# Reading side-chain swaps in a minibinder interface

The target is a Burkholderiales protein annotated as containing a putative pyridoxamine 5'-phosphate oxidase domain.

Target sequence: MNIPTPASLLSPELIAMMDKGVSVNVSSCSLELRPSIMRAVGSAITAGCQTVTVYVSRPQSRQLIQDIATTGRIAVVFSEPATHRTVQIKASGARIRCAEPSDEAALARYLASMEQEVERVGYGPAFTRAMLAHRLEDVVAISFEPSQAFDQTPGPRAGTALNPRPSSAA

Starting minibinder: MREEFFRAMRRFFEREMWQARNMAKDTWLTEDSVEELVKQMEEMSEETVDRFERRLERERRRRRRR

Here is the predicted structure of the unmutated complex.
Amino acid sequence: MNIPTPASLLSPELIAMMDKGVSVNVSSCSLELRPSIMRAVGSAITAGCQTVTVYVSRPQSRQLIQDIATTGRIAVVFSEPATHRTVQIKASGARIRCAEPSDEAALARYLASMEQEVERVGYGPAFTRAMLAHRLEDVVAISFEPSQAFDQTPGPRAGTALNPRPSSAA
Amino acid sequence: MREEFFRAMRRFFEREMWQARNMAKDTWLTEDSVEELVKQMEEMSEETVDRFERRLERERRRRRRR
Repeated sequence: MNIPTPASLLSPELIAMMDKGVSVNVSSCSLELRPSIMRAVGSAITAGCQTVTVYVSRPQSRQLIQDIATTGRIAVVFSEPATHRTVQIKASGARIRCAEPSDEAALARYLASMEQEVERVGYGPAFTRAMLAHRLEDVVAISFEPSQAFDQTPGPRAGTALNPRPSSAA
Repeated sequence: MREEFFRAMRRFFEREMWQARNMAKDTWLTEDSVEELVKQMEEMSEETVDRFERRLERERRRRRRR
């Protein structure tokens, strides 16, 4: 069940960064709190970032997928390569499905964005295509509704929790 | 050359190592979990380099056969 958040956890600027497609790493943990992490090969969000979907490739992500299926816990870091602007979002209740042909547009859009992002820091598209390489039949989609967010941009504010803001607050 | 390319890729992934550490600081993870995340990120980086090298080798073979 998706419950809209009356106040936004994320600024319009962070949502725009996440929506265009930037570097994404996905983490979870087992019941014993043993962590797992893997780079996503794609991401997509709904308007207002009510639901986030990240895509991972199964052959490289088996432990991560098992941990999410077992605990429902997820932490995802979005980082813009050129600026190092970084946000971490967390949730429980993450849901897993196999990717479908309808996901190809989102995966292609993400790859194109990442090629641009990585080019800005000096690496050509062959590097990005290798980094994000996958076969659709190997991809799973993991969806969740963010419940916590943290500013992780390097600097004095790194690690700061982002609190929901009333839309009228200054 | 392979070593120069690997060093460049390592610099790119060093940012992601920092991200993993911050995930642990603000999550359900412990200090031991940070070290494990770092190890997994290192393995992920090595796999990416290997995939890139395999892709370049396939492209070289295709061009040579033309």

Every structure and outcome here is a computed prediction, and none has been measured.

## 1. Ser33Ala + Phe52Lys

How does Ser33Ala + Phe52Lys in the binder affect its affinity for the target?

Result: Predicted affinity decreases, so the starting design remains the parent sequence, the best so far and the base for the next variant.

In the parent, Ser33 hydrogen-bonds to the backbone of target Leu33, and Phe52 rests against target Ala126 and Ala130. Losing a hydroxyl or putting charge on a nonpolar patch could each hurt, but the variant cannot be placed reliably, so its contacts are unknown.

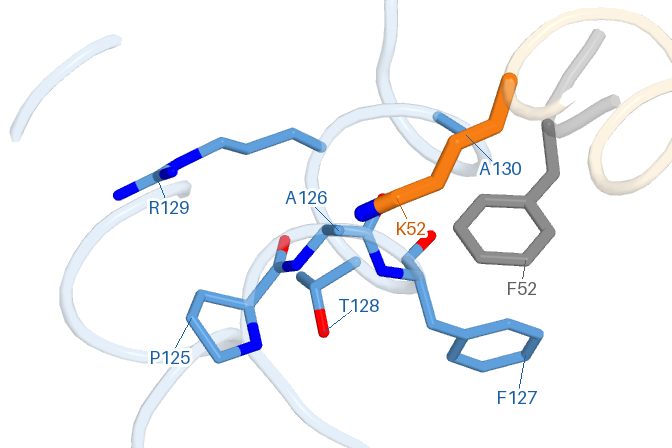
Phe52Lys laid onto the parent's pose near target Ala126 and Ala130, with the old side chain gray, the new one orange and target residues blue. Throughout, dashed lines are the polar contacts of just the one model drawn; the text counts only contacts that most of the models share.

## 2. Phe12Leu + Arg55Lys

Suppose the binder carries Phe12Leu + Arg55Lys. What happens to binding?

Result: Little change is predicted, and the parent stays.

Phe12 touches target Val118, Phe127 and Met131, whereas leucine meets target Val121, Tyr123 and Phe127. Lys55 gains contact with target Arg129, while hydrogen bonds from binder Arg15 and Asn22 disappear. Gains and losses may cancel.

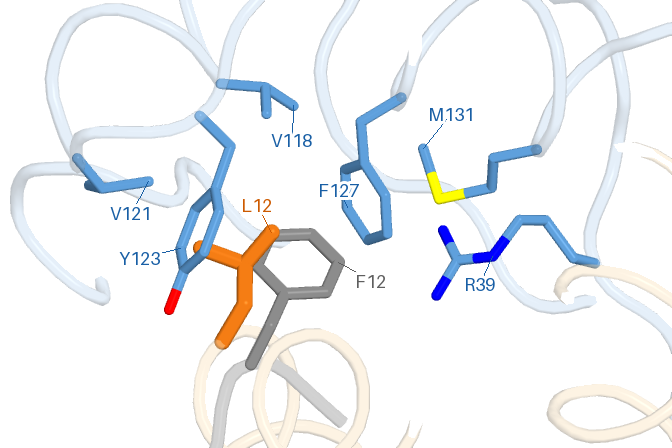
Phe12Leu among target Val118, Val121, Tyr123, Phe127 and Met131.

## 3. Glu16Asp + Phe52Ile

What consequence does Glu16Asp + Phe52Ile have for binding?

Result: Modelled binding is essentially unchanged, and neither swap is kept.

The shorter Asp16 retains the salt bridge to target Arg39 but loses the hydrogen bond to target Ser23. Ile52 trades target Ala126 for Phe127 and Met131. Preserving charge at one site and hydrophobic contact at the other may be enough to break even.

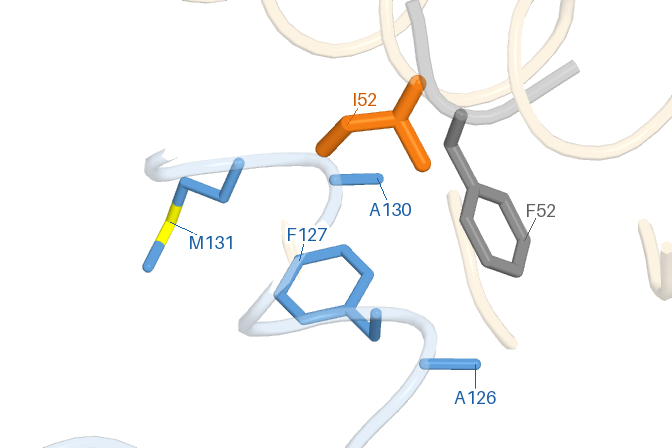
Phe52Ile beside target Ala126, Phe127, Ala130 and Met131.

## 4. Asp26Ile + Thr27Ala

What is the effect of Asp26Ile + Thr27Ala on affinity?

Result: No discernible effect is predicted, so the parent stands.

In the binder's loop, Ile26 gives up a backbone hydrogen bond to target Lys90, stays against Phe150 and adds target Gln88, Gln152 and Gly159. Broader contact plausibly offsets the lost bond. Position 27 only grazes the target either way.

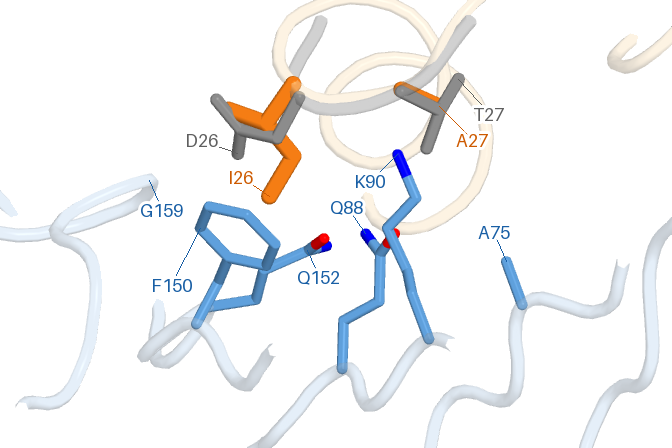
Asp26Ile + Thr27Ala near target Gln88, Lys90, Phe150 and Gln152.

## 5. Ser45Asn + Phe52Tyr

If Ser45Asn + Phe52Tyr is introduced, what happens to binding?

Result: It is predicted to improve, and this variant becomes the parent sequence.

Both swaps lie in the second helix. Tyr52 covers target Ala126 and Ala130 as phenylalanine does, and position 45 has no lasting contact before or after. Binder Phe13 moves from target Met131 to Phe127, but the contacts do not clearly explain the gain.

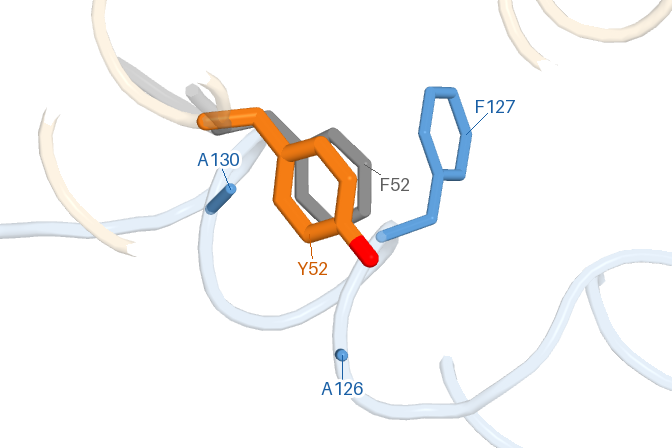
Phe52Tyr beside target Ala126, Phe127 and Ala130.

## 6. Phe12Leu + Met44Trp

What does Phe12Leu + Met44Trp do to binding?

Result: Computed binding becomes weaker, and both swaps are dropped.

In this parent, Phe12 nestles among target Val118, Val121, Tyr123, Phe127 and Met131; leucine keeps only Tyr123 and Phe127. Trp44, though bulkier, meets the same target Met38 and Arg39 as methionine. Since Leu12 is tolerated in variant 2, the cost may come from tryptophan or from the combination.

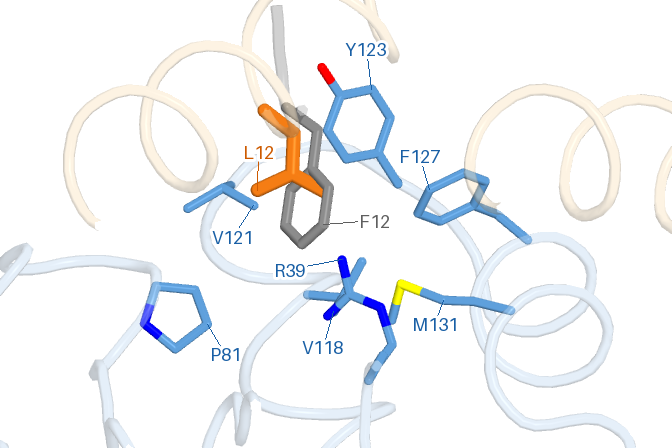
Phe12Leu with target Val118, Val121, Tyr123, Phe127 and Met131.

## 7. Ala8Val + Phe12Leu + Ser33Asp

How does affinity respond to Ala8Val + Phe12Leu + Ser33Asp?

Result: Predicted affinity falls, and the parent is retained.

The binder shifts on the target. Position 8 leaves target Tyr123 for His84, and position 12 leaves its hydrophobic cluster for target Ser79. Asp33 lacks serine's hydrogen bond to the target Leu33 backbone. Displacement of the first helix probably matters, though no single swap can be blamed.

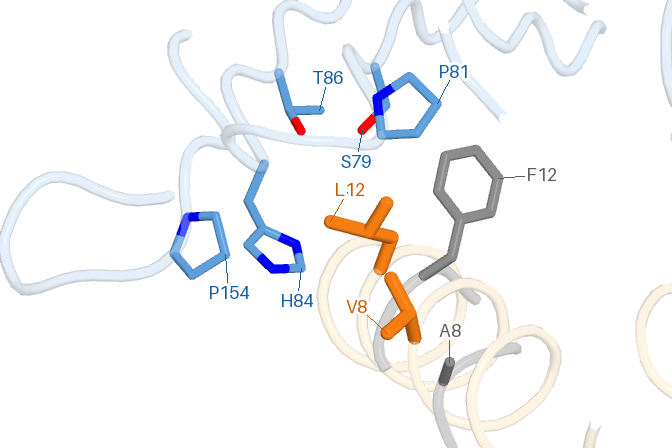
Phe12Leu + Ala8Val near target Ser79, Pro81 and His84, with the old binder laid onto the new pose.

## 8. Ala8Phe + Phe12Leu

Suppose the swaps are Ala8Phe + Phe12Leu. How does binding fare?

Result: It is expected to change little, and the parent stays.

Leu12 loses all steady contact with the target. Phe8, a helical turn away, keeps alanine's contact with target Tyr123 and extends to Val121. The new ring may compensate for the one removed.

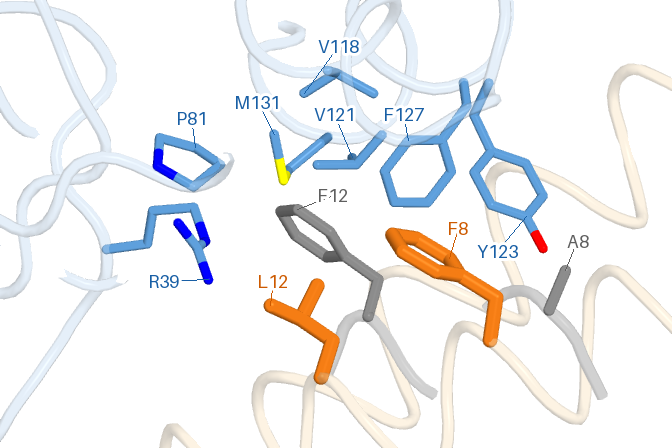
Ala8Phe + Phe12Leu near target Val121, Tyr123 and Phe127.

## 9. Met9Leu + Arg11Pro

What consequence does Met9Leu + Arg11Pro have for binding?

Result: Modelled binding becomes stronger, and both swaps enter the parent sequence.

Leu9 keeps methionine's contact with target Phe127 and adds Tyr123, so its branched side chain may suit these rings better. Position 11 only brushes target Tyr123 in either form. Proline usually strains a helix, and the contacts do not show whether it helps here.

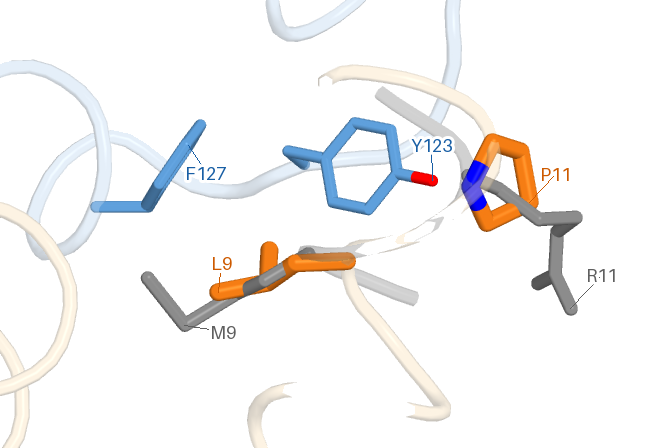
Met9Leu + Arg11Pro beside target Tyr123 and Phe127.

## 10. Glu16Asp + Leu37Asn + Met41Ile

How does Glu16Asp + Leu37Asn + Met41Ile affect affinity?

Result: Predicted affinity is about the same, and none of the swaps is kept.

Asp16 still pairs with target Arg39, while its hydrogen bond moves from target Ser23 to Asn25. Asn37 retains target Pro35 but loses Ile37, which binder Ile41 still covers as methionine does. The surviving charge pair and nonpolar contact may explain the tolerance.

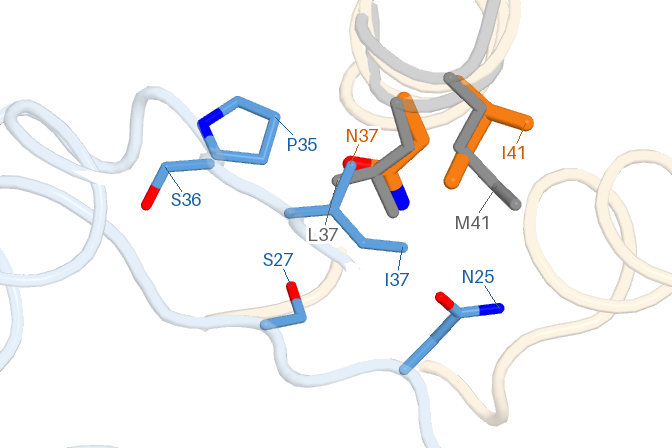
Leu37Asn + Met41Ile near target Pro35, Ser36 and Ile37.

## 11. Phe13Leu + Asp26Gly

Imagine Phe13Leu + Asp26Gly in the binder. What happens to binding?

Result: It is predicted to weaken, so the parent stands.

Leu13 loses phenylalanine's contact with target Phe127, and Gly26 cannot form the salt bridge that Asp26 now makes with target Lys90. Neighbouring binder Phe12 also lets go of target Val118, Tyr123 and Phe127. Losses in the helix, the loop or both could be responsible.

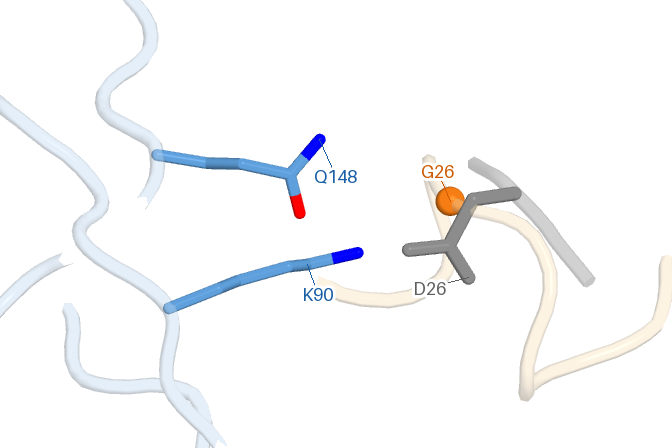
Asp26Gly near target Lys90 and Gln148.

## 12. Glu16Asn + Leu29Val

What does Glu16Asn + Leu29Val mean for binding?

Result: Computed binding is weaker, and the variant is set aside.

Neutral Asn16 offers target Arg39 a hydrogen bond in place of a salt bridge and loses target Ser23. Binder position 29 goes from marginal contact to none that persists. Because aspartate is tolerated at 16 in variants 3 and 10, lost charge is the likelier cause.

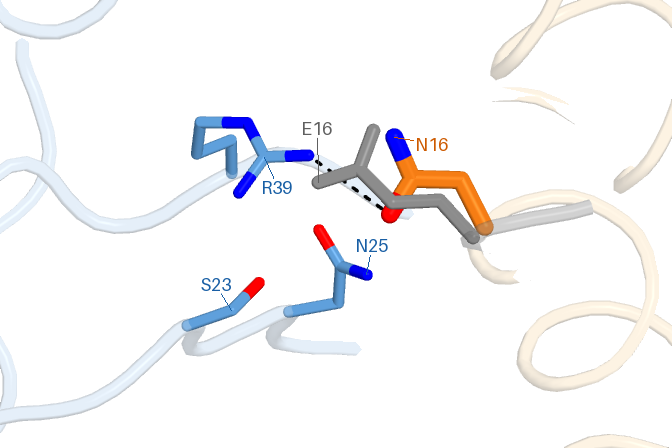
Glu16Asn beside target Ser23, Asn25 and Arg39.

## 13. Leu9Tyr + Arg15Met

What effect does Leu9Tyr + Arg15Met have on affinity?

Result: Predicted affinity decreases, leaving the parent in place.

Tyr9 meets the same target Tyr123 and Phe127 as leucine. Met15 stays against target His84 and adds Pro154, but cannot donate arginine's hydrogen bond to the target Pro81 backbone. That loss may hurt, as may crowding at 9, since binder Phe13 leaves target Phe127.

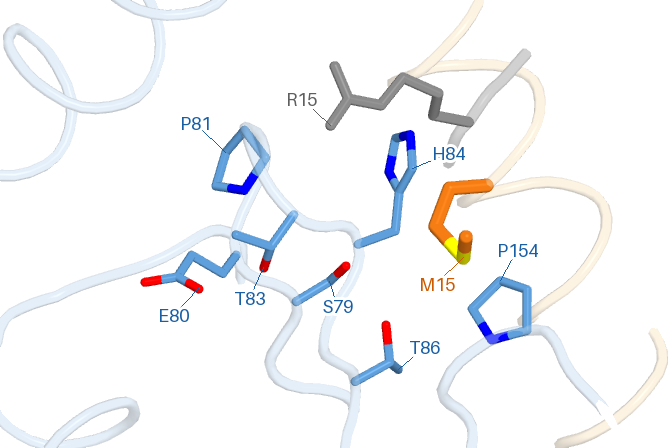
Arg15Met near target Pro81, His84 and Pro154.

## 14. Ser33Ala + Leu37Phe + Glu59Asn

Suppose Ser33Ala + Leu37Phe + Glu59Asn is introduced. What becomes of binding?

Result: It is expected to weaken, and the swaps are discarded.

Ala33 still touches target Pro35, Phe37 adds target Ser27 to leucine's contacts, and position 59 stays off the interface. Farther away, binder Phe12 loses target Val118. These modest changes leave the decline largely unexplained.

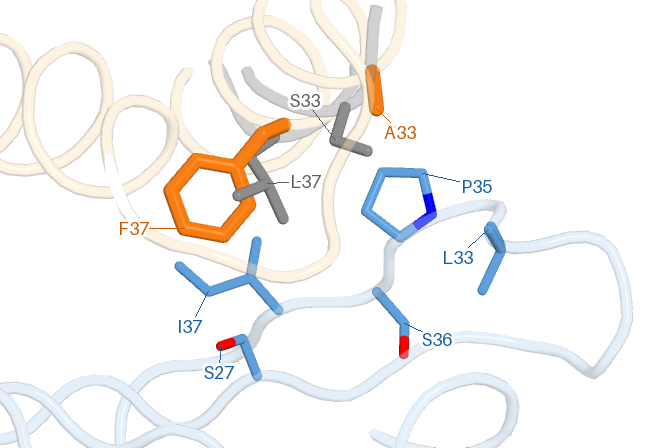
Leu37Phe + Ser33Ala near target Ser27, Leu33, Pro35 and Ile37.

## 15. Leu9Phe + Glu36Lys

What consequence does Leu9Phe + Glu36Lys have for binding?

Result: Modelled binding becomes weaker, and the parent stays.

Phe9 keeps target Tyr123 and Phe127, and Lys36 keeps target Pro35, so their contacts offer no clear cause. As in variant 13, a ring at 9 adds bulk without new partners, though the charge reversal at 36 could equally matter.

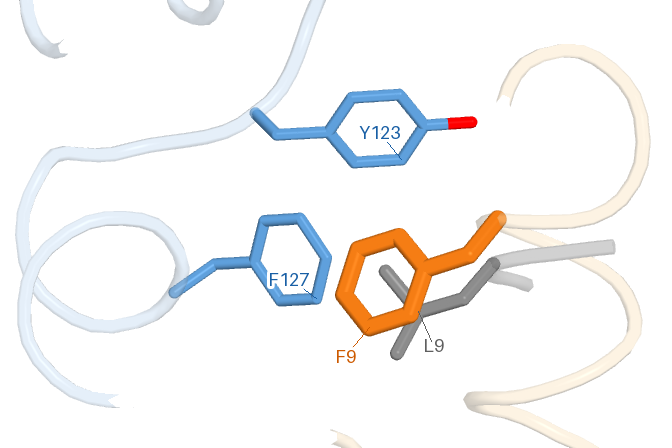
Leu9Phe beside target Tyr123 and Phe127.

## 16. Phe12Met + Leu37Glu

How does affinity respond to Phe12Met + Leu37Glu?

Result: Predicted affinity drops sharply, and neither swap is kept.

Where Phe12 engages target Val118, Tyr123, Phe127 and Met131, methionine only skims the last two. Glu37 still lies against target Pro35 and Ile37, bringing a charge to a nonpolar surface. An underfilled cluster and the cost of stripping water from a carboxylate may add together.

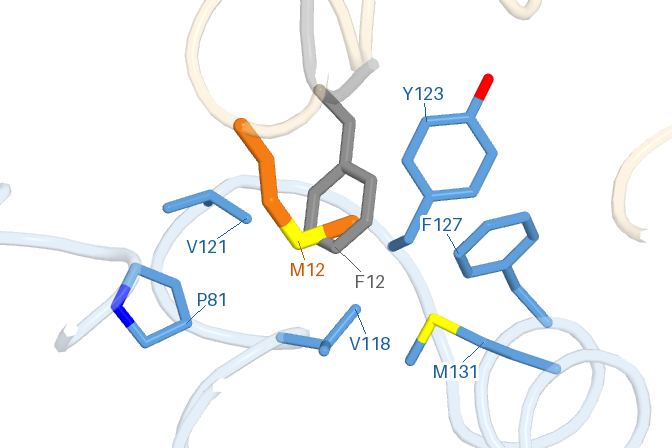
Phe12Met among target Val118, Tyr123, Phe127 and Met131.

## 17. Phe12Tyr + Thr48Val

If the binder carries Phe12Tyr + Thr48Val, what happens to binding?

Result: It is predicted to improve, giving a new parent sequence.

Tyr12 preserves phenylalanine's contacts and adds target Val121. Val48 gives up threonine's hydrogen bond to target Arg39, but keeps target Phe127 and Met131 and gains Ala130. Both plausibly cover this hydrophobic face more fully, and their contributions cannot be separated.

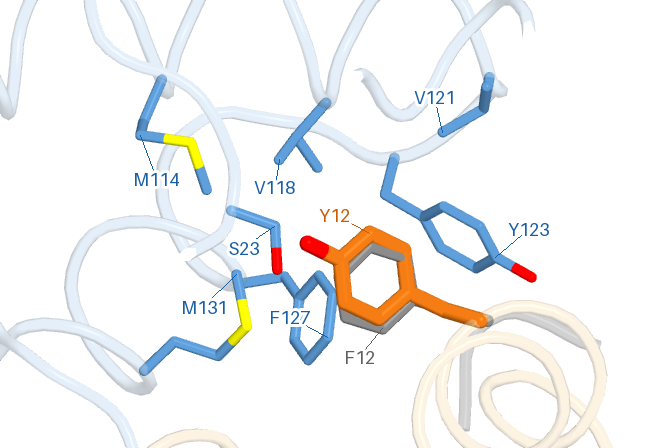
Phe12Tyr among target Val118, Val121, Tyr123, Phe127 and Met131.

## 18. Ala8Glu + Gln19Asn + Thr27Ala

What does Ala8Glu + Gln19Asn + Thr27Ala do to binding?

Result: Computed binding becomes stronger, and all three swaps join the parent sequence.

Asn19 keeps glutamine's contact with target Val77 and hydrogen bond to Ser79, and adds a bond to target His84. Glu8 retains the backbone hydrogen bond to target Tyr123, while position 27 remains peripheral. The shorter amide may fit this polar site better, although its effect is not isolated.

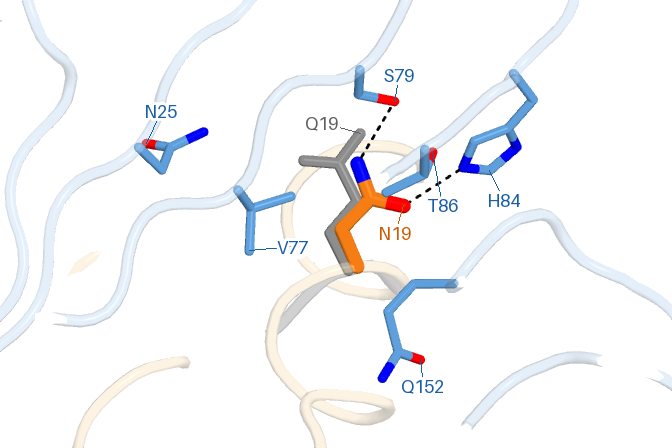
Gln19Asn beside target Val77, Ser79 and His84.

## 19. Arg15Ile + Glu16Asp + Met44Glu

What is the effect of Arg15Ile + Glu16Asp + Met44Glu on affinity?

Result: Predicted affinity decreases, and the parent is retained.

Asp16 keeps the salt bridge to target Arg39, and Glu44 forms its own with that arginine. However, Ile15 loses the hydrogen bond to the target Pro81 backbone, and binder Asn19 loses its bonds to target Ser79 and His84. The added charge pair apparently fails to repay those losses.

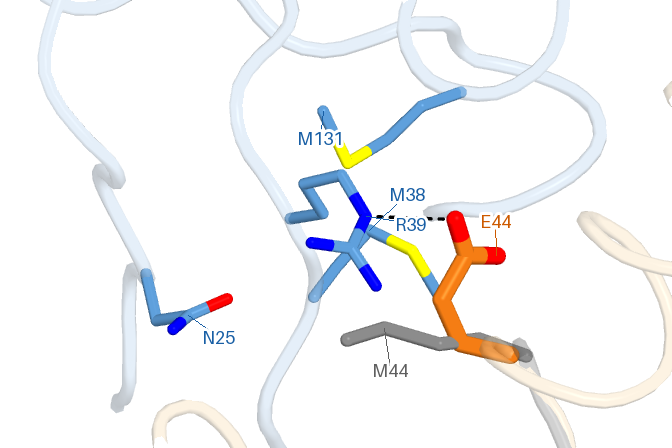
Met44Glu near target Met38 and Arg39.

## What this target wants from a binder

The best design is variant 18, predicted to bind far better than the start. It carries Ala8Glu + Met9Leu + Arg11Pro + Phe12Tyr + Gln19Asn + Thr27Ala + Ser45Asn + Thr48Val + Phe52Tyr.

Final sequence: MREEFFRELRPYFEREMWNARNMAKDAWLTEDSVEELVKQMEEMNEEVVDRYERRLERERRRRRRR

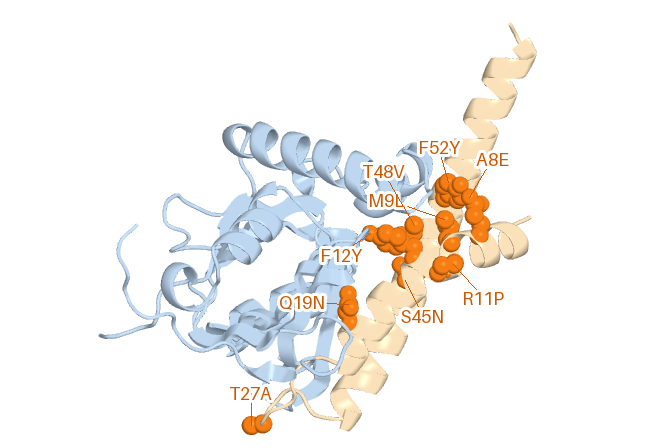
The final complex, with the target pale blue, the binder pale orange and side chains that differ from the start as orange spheres.

Because swaps always arrive together, preferences at single positions are inferences. The predictions favor broad coverage of the target's hydrophobic face from Val118 to Met131, using binder Leu9, Tyr12, Phe13, Val48 and Tyr52. An aromatic ring at 12 covers it most fully, while variants with leucine there at best break even.

At the polar sites, they favor an acid at binder 16 for target Arg39, which binder Asn45 also hydrogen-bonds in the final design. Binder Arg15 suits the target Pro81 backbone, and Asn19 suits target Ser79 and His84. Binder Asp26 pairs with target Lys90, though isoleucine is tolerated in an earlier parent.

Along target Pro35 to Arg39, the favored binder has a small Ser33 and nonpolar side chains at 37, 41 and 44, with neutral asparagine tolerated at 37. Binder Gln40 bonds to the backbone of this strand, and Trp28 makes broad contact from the loop, but neither is varied.

The predictions disfavor variants with aromatic bulk at binder 9, an uncharged residue at 16, or replacements of Arg15, Ser33 or Met44, as well as Phe13Leu + Asp26Gly. They disfavor most strongly removing the ring at 12 while placing an acid at 37.